Researcher: The target is a phosphopantetheine-binding protein from Gammaproteobacteria: MLDENIKEKISDELLEIAEKVLFHNKQSIDIDTELFGGGSGLGSLKLIELVFAVEKKYQIEFDPKYMQGEYFSSVATLTETVLSILESKQ

The starting minibinder is: SPSPEEIERRREEREAEYEEKESKDLEFVKNASKEEQERLLERARAIGGENGEELERLVKRLIEKANAQQ

Here is the predicted structure of the unmutated complex.
């Protein structure tokens, strides 16, 4: 059974990272806030900065195929992606 | 309508803002390891389309600058 406390902890941590990297700690977001406005933000270095910050935090590696908007549309989506990678690592 | 002097000042302000943003991006690339720089390029290529091509050009230019300053 997946530990709900771990999922909530990861979600809170990803919110902090996204607020820092994408919003420069100038606004609060929630787990459903759209991070990259319909894909146009995906051409910005900020997407890759976010990916590196998450990889460093959880010691994981995003396969290049994850460079699609569906995996980074919100913190909720990003949380599911990180959990999936962490579970496959075991 | 703004005067020619105001138009030029606004242009200079926008260019200063662009240069500061590019300088921060360059520091990010300079602090990246060689392996991380290669992953930067790989990830830009994976995005694809016009956005991916634009990002790939930016990343290549930043890596070249970072290596030239070492």
């Amino acid at each position: 059974m997946l530990d709900e406390n771990i999922k909530e902890k990861i979600s809170d941590e990803l919110l902090e990272i996204a607020e820092k990297v994408l919003f420069h700690n100038k606004q609060s977001i929630d787990i459903d806030t759209e991070l990259f406005g319909g894909g146009s933000g995906l051409g910005s270095l900020k997407l890759i900065e976010l990916v590196f910050a998450v990889e460093k935090k959880y010691q994981i590696e995003f396969d290049p195929k994850y460079m699609q908007g569906e995996y980074f549309s919100s913190v909720a989506t990003l949380t599911e992606t990180v959990l999936s990678i962490l579970e496959s690592k075991q | 309508s703004p005067s020619p002097e105001e138009i030029e000042r606004r242009r200079e302000e926008r260019e200063a803002e662009y240069e500061e943003k590019e300088s921060k991006d360059l520091e990010f690339v300079k602090n990246a390891s060689k392996e991380e720089q290669e992953r930067l390029l790989e990830r830009a290529r994976a995005i694809g389309g016009e956005n991916g091509e634009e990002l790939e050009r930016l990343v290549k230019r930043l890596i070249e600058k970072a290596n030239a300053q070492q």

Modeller: Every structure and every change in binding here is a prediction, not a measurement.

Researcher: What does R14Y, in the binder's first helix, do?

Modeller: The modelled interaction is essentially unchanged. Neither arginine nor tyrosine makes a lasting contact with the target, and the starting design remains our reference.

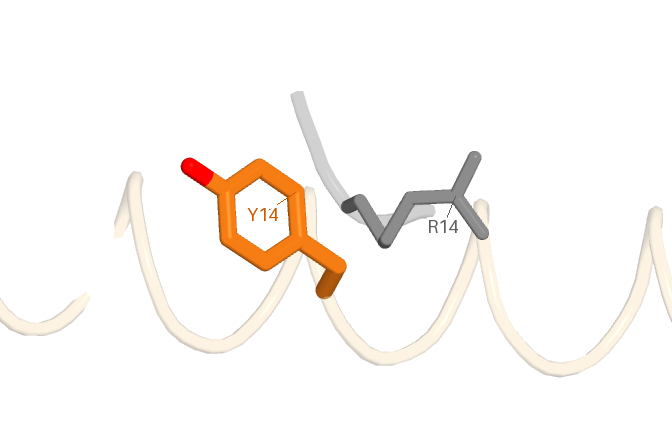
R14Y, with the old side chain gray and the new one orange; target residues, blue in close-ups, are too distant to appear. Only one of the repeated predictions is pictured each time, with dashes for its possible hydrogen bonds; some don't hold up in repeat predictions, and the text doesn't count them.

Researcher: And L40V, in the second helix?

Modeller: The modelled interaction gets stronger, so this variant becomes the reference. Leucine rests against target L45 and I48. Valine keeps only I48, while binder I47 gains a contact with target M67. The shorter side chain may let the helix settle differently against this hydrophobic surface.

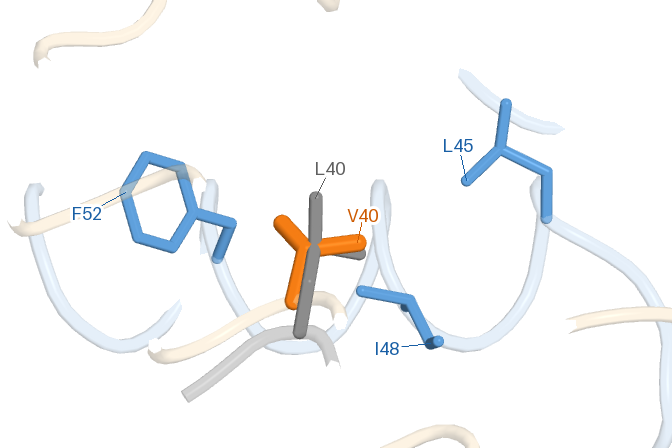
L40V beside target L45, I48 and F52.

Researcher: With V40 in place, what about F28E in the first helix together with L55M in the third?

Modeller: That makes the modelled interaction much weaker. In the reference, binder F28 covers target L45, E49 and F52, and binder L55 meets target G43, S44, L45 and I48. The variant cannot be placed reliably. Glutamate plausibly suffers beside hydrophobic residues and the acidic E49, but the two substitutions' effects cannot be separated.

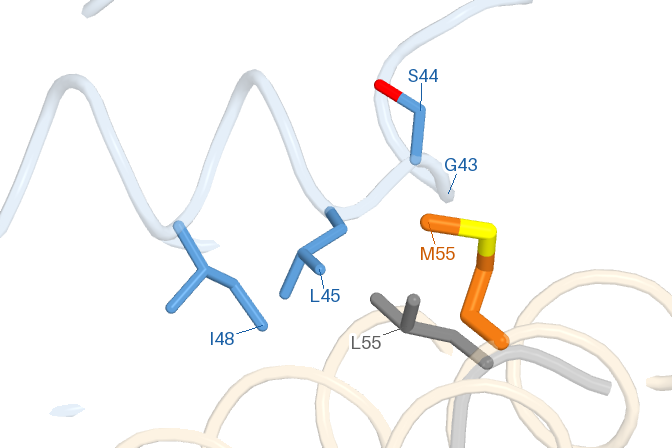
L55M, with the variant laid onto the earlier design's pose, near target G43, S44, L45 and I48.

Researcher: How do V40T and R43E fare together in the second helix?

Modeller: They weaken the modelled interaction and leave the binding geometry uncertain. Binder V40 touches target I48. Binder R43 lies against target I48, V51 and M67, forms a salt bridge with E55 and hydrogen-bonds to the F62 backbone. Glutamate could repel E55, and threonine brings a hydroxyl to a hydrophobic contact, so either might contribute.

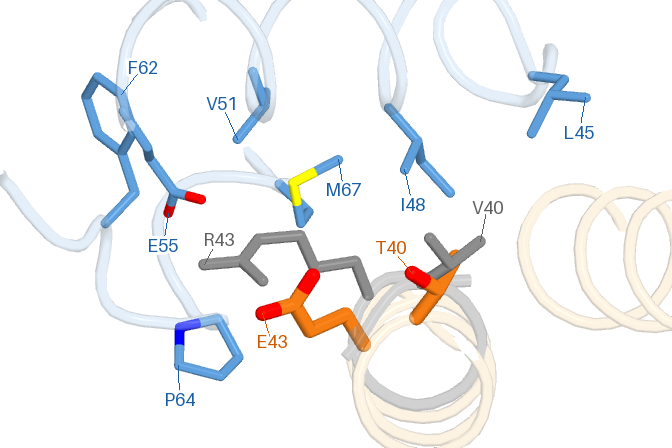
V40T and R43E, laid onto the earlier design's pose, with target residues including I48, V51, E55, F62 and M67.

Researcher: What happens with E42I, on the same helix?

Modeller: There is no real change in the modelled interaction, so E42 stays. Both side chains touch target P64, and making that contact more hydrophobic brings no apparent benefit.

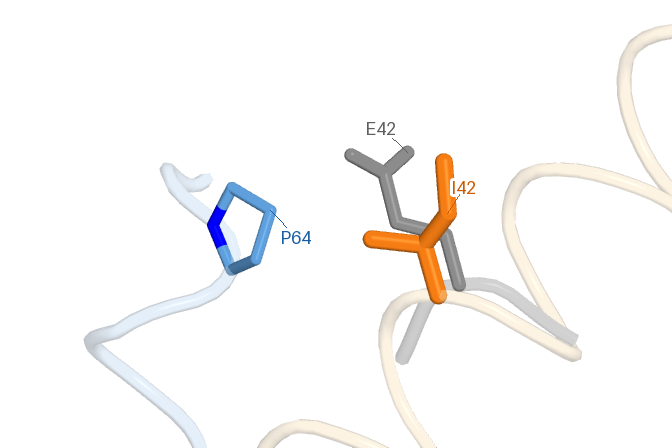
E42I next to target P64.

Researcher: And R43K?

Modeller: The modelled interaction holds about level, and the reference keeps arginine. Lysine preserves the salt bridge to target E55, the hydrogen bond to the F62 backbone and the contacts with I48 and M67, trading V51 for F52. Binder I47 gains target L47, while binder A46 loses a backbone hydrogen bond to target Q68. Another long, positive side chain seems able to do much the same job.

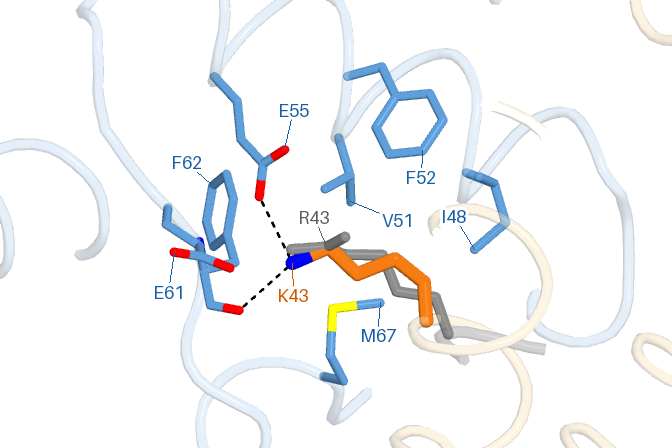
R43K among target residues including I48, F52, E55, F62 and M67.

Researcher: Does E20Y, in the first helix, change anything?

Modeller: It leaves the modelled interaction about where it was and is not kept. Neither residue engages the target consistently, so the added ring has no evident partner.

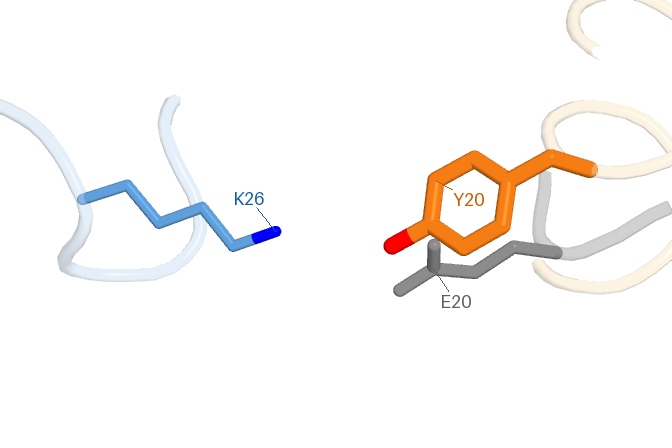
E20Y with target K26.

Researcher: What about L55F?

Modeller: The modelled interaction gets weaker. Leucine fits against target G43, S44, L45 and I48, where a loop runs into a helix. With phenylalanine, no dependable arrangement emerges. The rigid ring may be hard to accommodate there in this version of the binder.

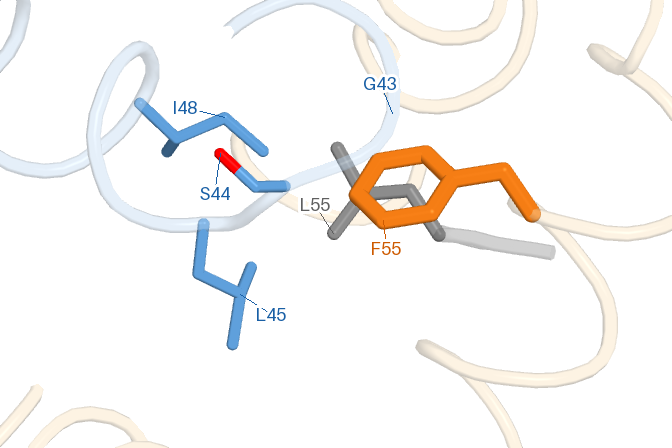
L55F with target G43, S44, L45 and I48.

Researcher: How does F28H do?

Modeller: A far weaker modelled interaction results, with the binder's placement uncertain. Phenylalanine spans target L45, E49 and F52. Histidine is also aromatic, but smaller and more polar, which suggests that this patch needs a broad hydrophobic face and not just any ring.

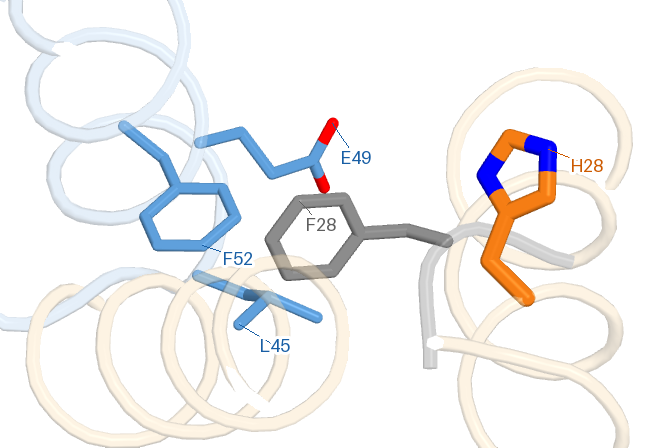
F28H, laid onto the earlier design's pose, beside target L45, E49 and F52.

Researcher: And I47D, in the second helix?

Modeller: The modelled interaction weakens sharply. Binder I47 leans on target M67, whereas the aspartate variant gives no trustworthy contacts to compare. A likely cost is stripping water from a charged group next to a methionine that cannot compensate for it.

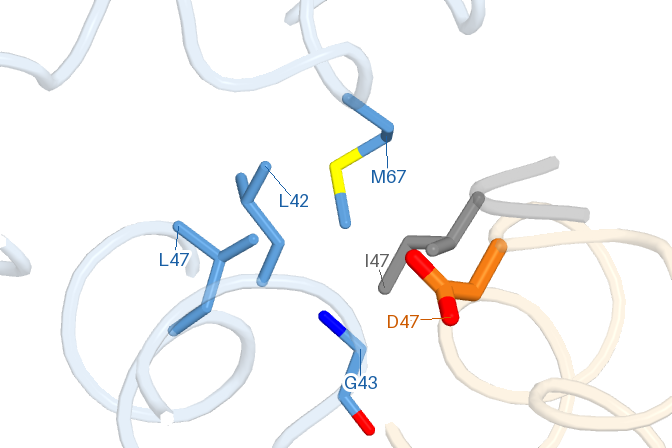
I47D near target L42, G43, L47 and M67.

Researcher: What does L55S do?

Modeller: It greatly weakens the modelled interaction, and the complex has no well-defined arrangement. Serine is small and polar, so it probably cannot replace leucine's cover over target G43, S44, L45 and I48. The reference still carries only L40V.

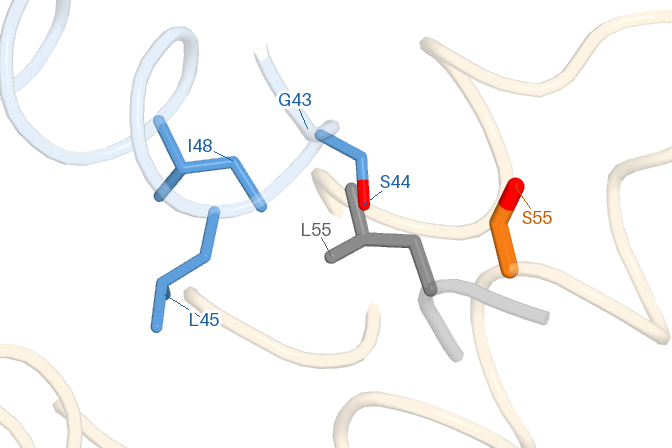
L55S beside target G43, S44, L45 and I48.

Researcher: Suppose F28Y is paired with E36D, in the second helix?

Modeller: The pair gives a weaker modelled interaction. Tyrosine keeps target L45 and E49 but loses F52. Binder E36 has a salt bridge to target K56, whereas the shorter aspartate only grazes F52. Binder R43 also loses target V51. Lost packing or lost charge pairing could be responsible, so neither substitution can be singled out.

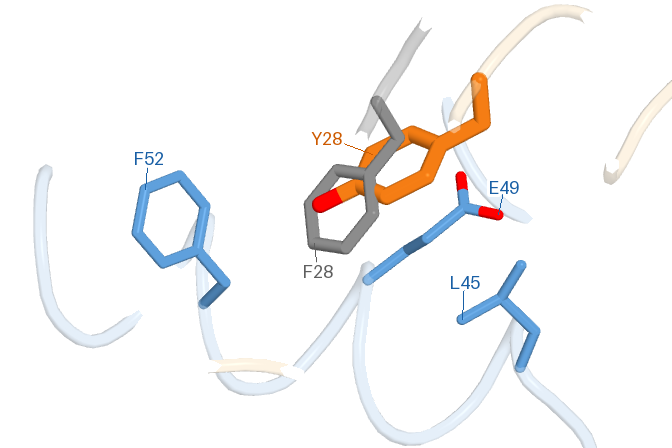
F28Y with target L45, E49 and F52.

Researcher: What about K24R, in the first helix?

Modeller: The modelled interaction is about as strong as before, and lysine stays. Binder K24 touches target H24 and hydrogen-bonds to it, while arginine only touches it. That bond appears to contribute little.

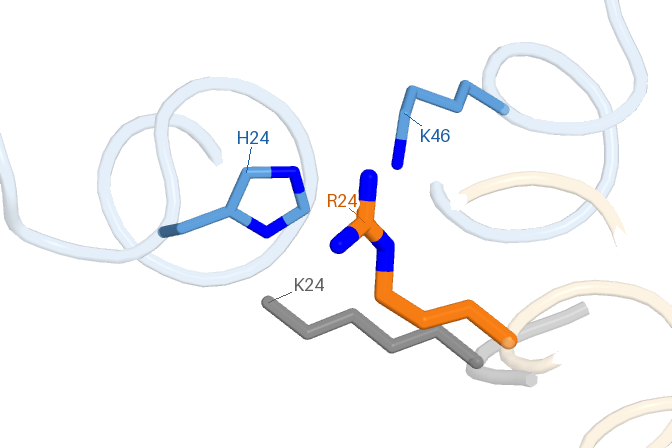
K24R near target H24 and K46.

Researcher: And R43Y?

Modeller: This strengthens the modelled interaction, and Y43 joins V40 in the reference. Tyrosine retains arginine's contacts with target I48, V51 and M67 and adds F52 and P64. A hydrogen bond to E55 replaces the salt bridge, and the bond to the F62 backbone persists. Binder R39 also gains target E61. The ring probably fills the hydrophobic site more fully while its hydroxyl serves the polar partners, making a positive charge unnecessary.

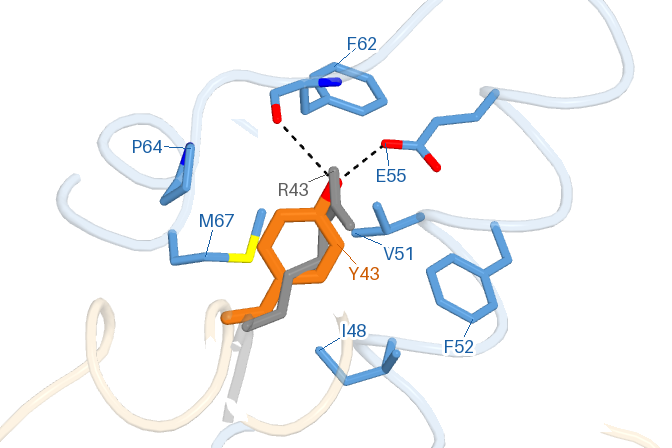
R43Y among target I48, V51, F52, E55, F62, P64 and M67.

Researcher: How does L55F behave on this reference?

Modeller: Here the modelled interaction hardly changes, so leucine is retained. Phenylalanine gives up target G43, S44, L45 and I48 for L42, while binder F28 and I47 both pick up target I48. Those gains may offset the loss. The same substitution was unfavorable alongside R43, so its effect appears to depend on the rest of the interface.

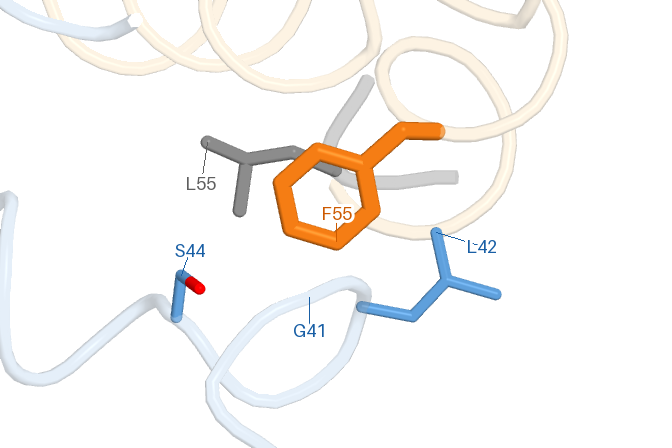
L55F, with the old binder laid onto the new pose, near target G41, L42 and S44.

Researcher: And L55P?

Modeller: With proline, the modelled interaction is weaker. Of leucine's partners, only target S44 remains, although binder I47 gains target I48. Proline offers less reach and lacks the backbone amide hydrogen that helices use, so it may also disturb the third helix.

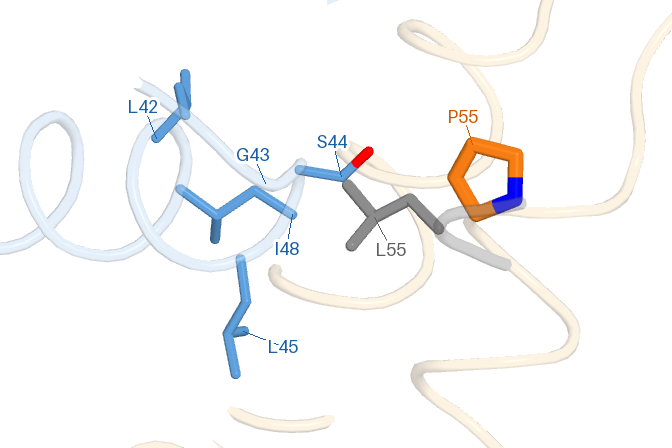
L55P with target L42, G43, S44, L45 and I48.

Researcher: What comes of combining R14Y with V40M?

Modeller: The modelled interaction gets stronger, and both enter the reference. Binder position 14 still has no stable target contact. Methionine, like valine in the preceding reference, touches target I48 and F52, and binder F28 gains I48. A better fit by the flexible methionine is plausible, since R14Y alone was neutral earlier, but no variant isolates V40M.

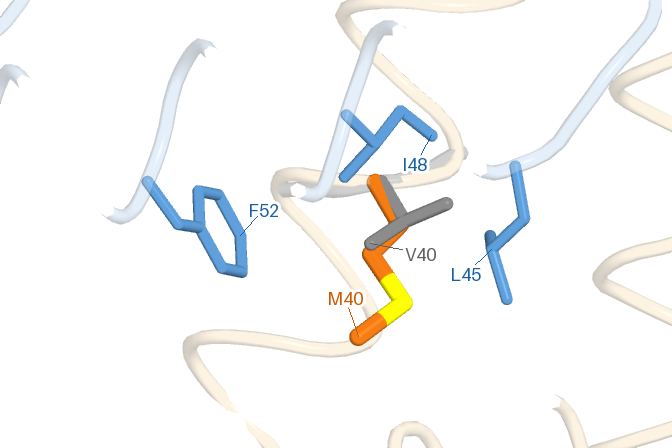
V40M beside target L45, I48 and F52.

Researcher: Does N31K, in the first helix, matter?

Modeller: It makes no appreciable difference to the modelled interaction and is not carried forward. Neither asparagine nor lysine holds a contact with the target.

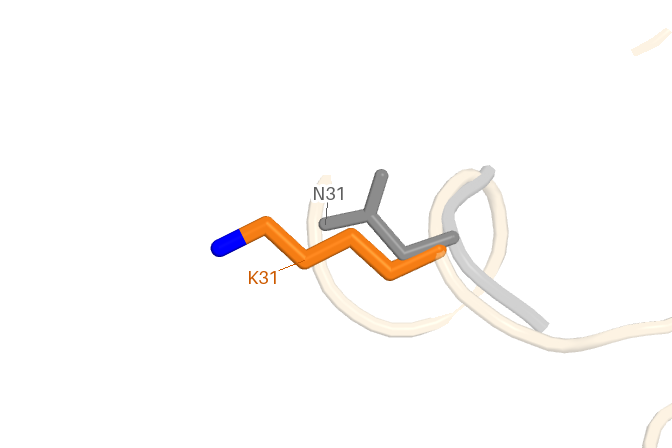
N31K, with no target residue near enough to draw.

Researcher: And E42A?

Modeller: The modelled interaction stays much the same, and so the reference keeps glutamate. Either residue merely brushes target P64. Together with E42I, this suggests a tolerant position at the edge of the interface.

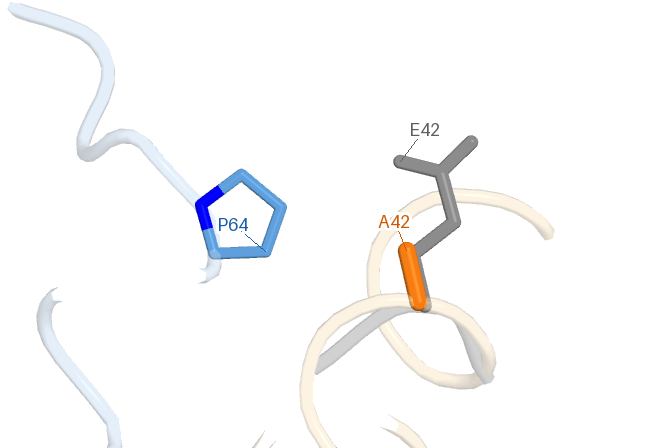
E42A next to target P64.

Researcher: Which design comes out best overall?

Modeller: The one carrying R14Y, L40M and R43Y relative to the start. Its modelled interaction is much stronger than the starting design's, and its interface is predicted with confidence. Its sequence is: SPSPEEIERRREEYEAEYEEKESKDLEFVKNASKEEQERMLEYARAIGGENGEELERLVKRLIEKANAQQ

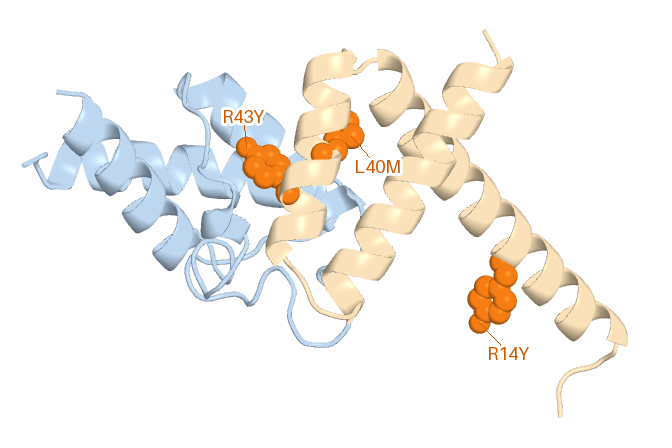
The whole final complex, with the target pale blue, the binder pale orange and the side chains that differ from the start as orange spheres.

Researcher: What does this target want from a binder, then?

Modeller: The predictions favor hydrophobic cover over target L45, I48, V51, F52 and M67, with polar partners for E55 and the F62 backbone. Binder positions 28, 40, 43, 47 and 55 carry that interface. They favor phenylalanine at 28, isoleucine at 47 and leucine at 55. At 40, hydrophobic fit seems to matter more than size: valine improves on leucine, and methionine features in the best design. At 43, tyrosine combines packing with hydrogen bonding and does better than arginine, while binder R39 supplies a salt bridge to target E55.

The predictions argue against histidine at binder position 28, aspartate at 47, and serine or proline at 55, where phenylalanine is at best neutral. Glutamate at 28 or 43 also looks risky, though each appears only alongside another substitution. The single substitutions at 14, 20, 24, 31 and 42 change little, so the predicted gains lie mainly in fitting the central hydrophobic patch while keeping its polar neighbors paired.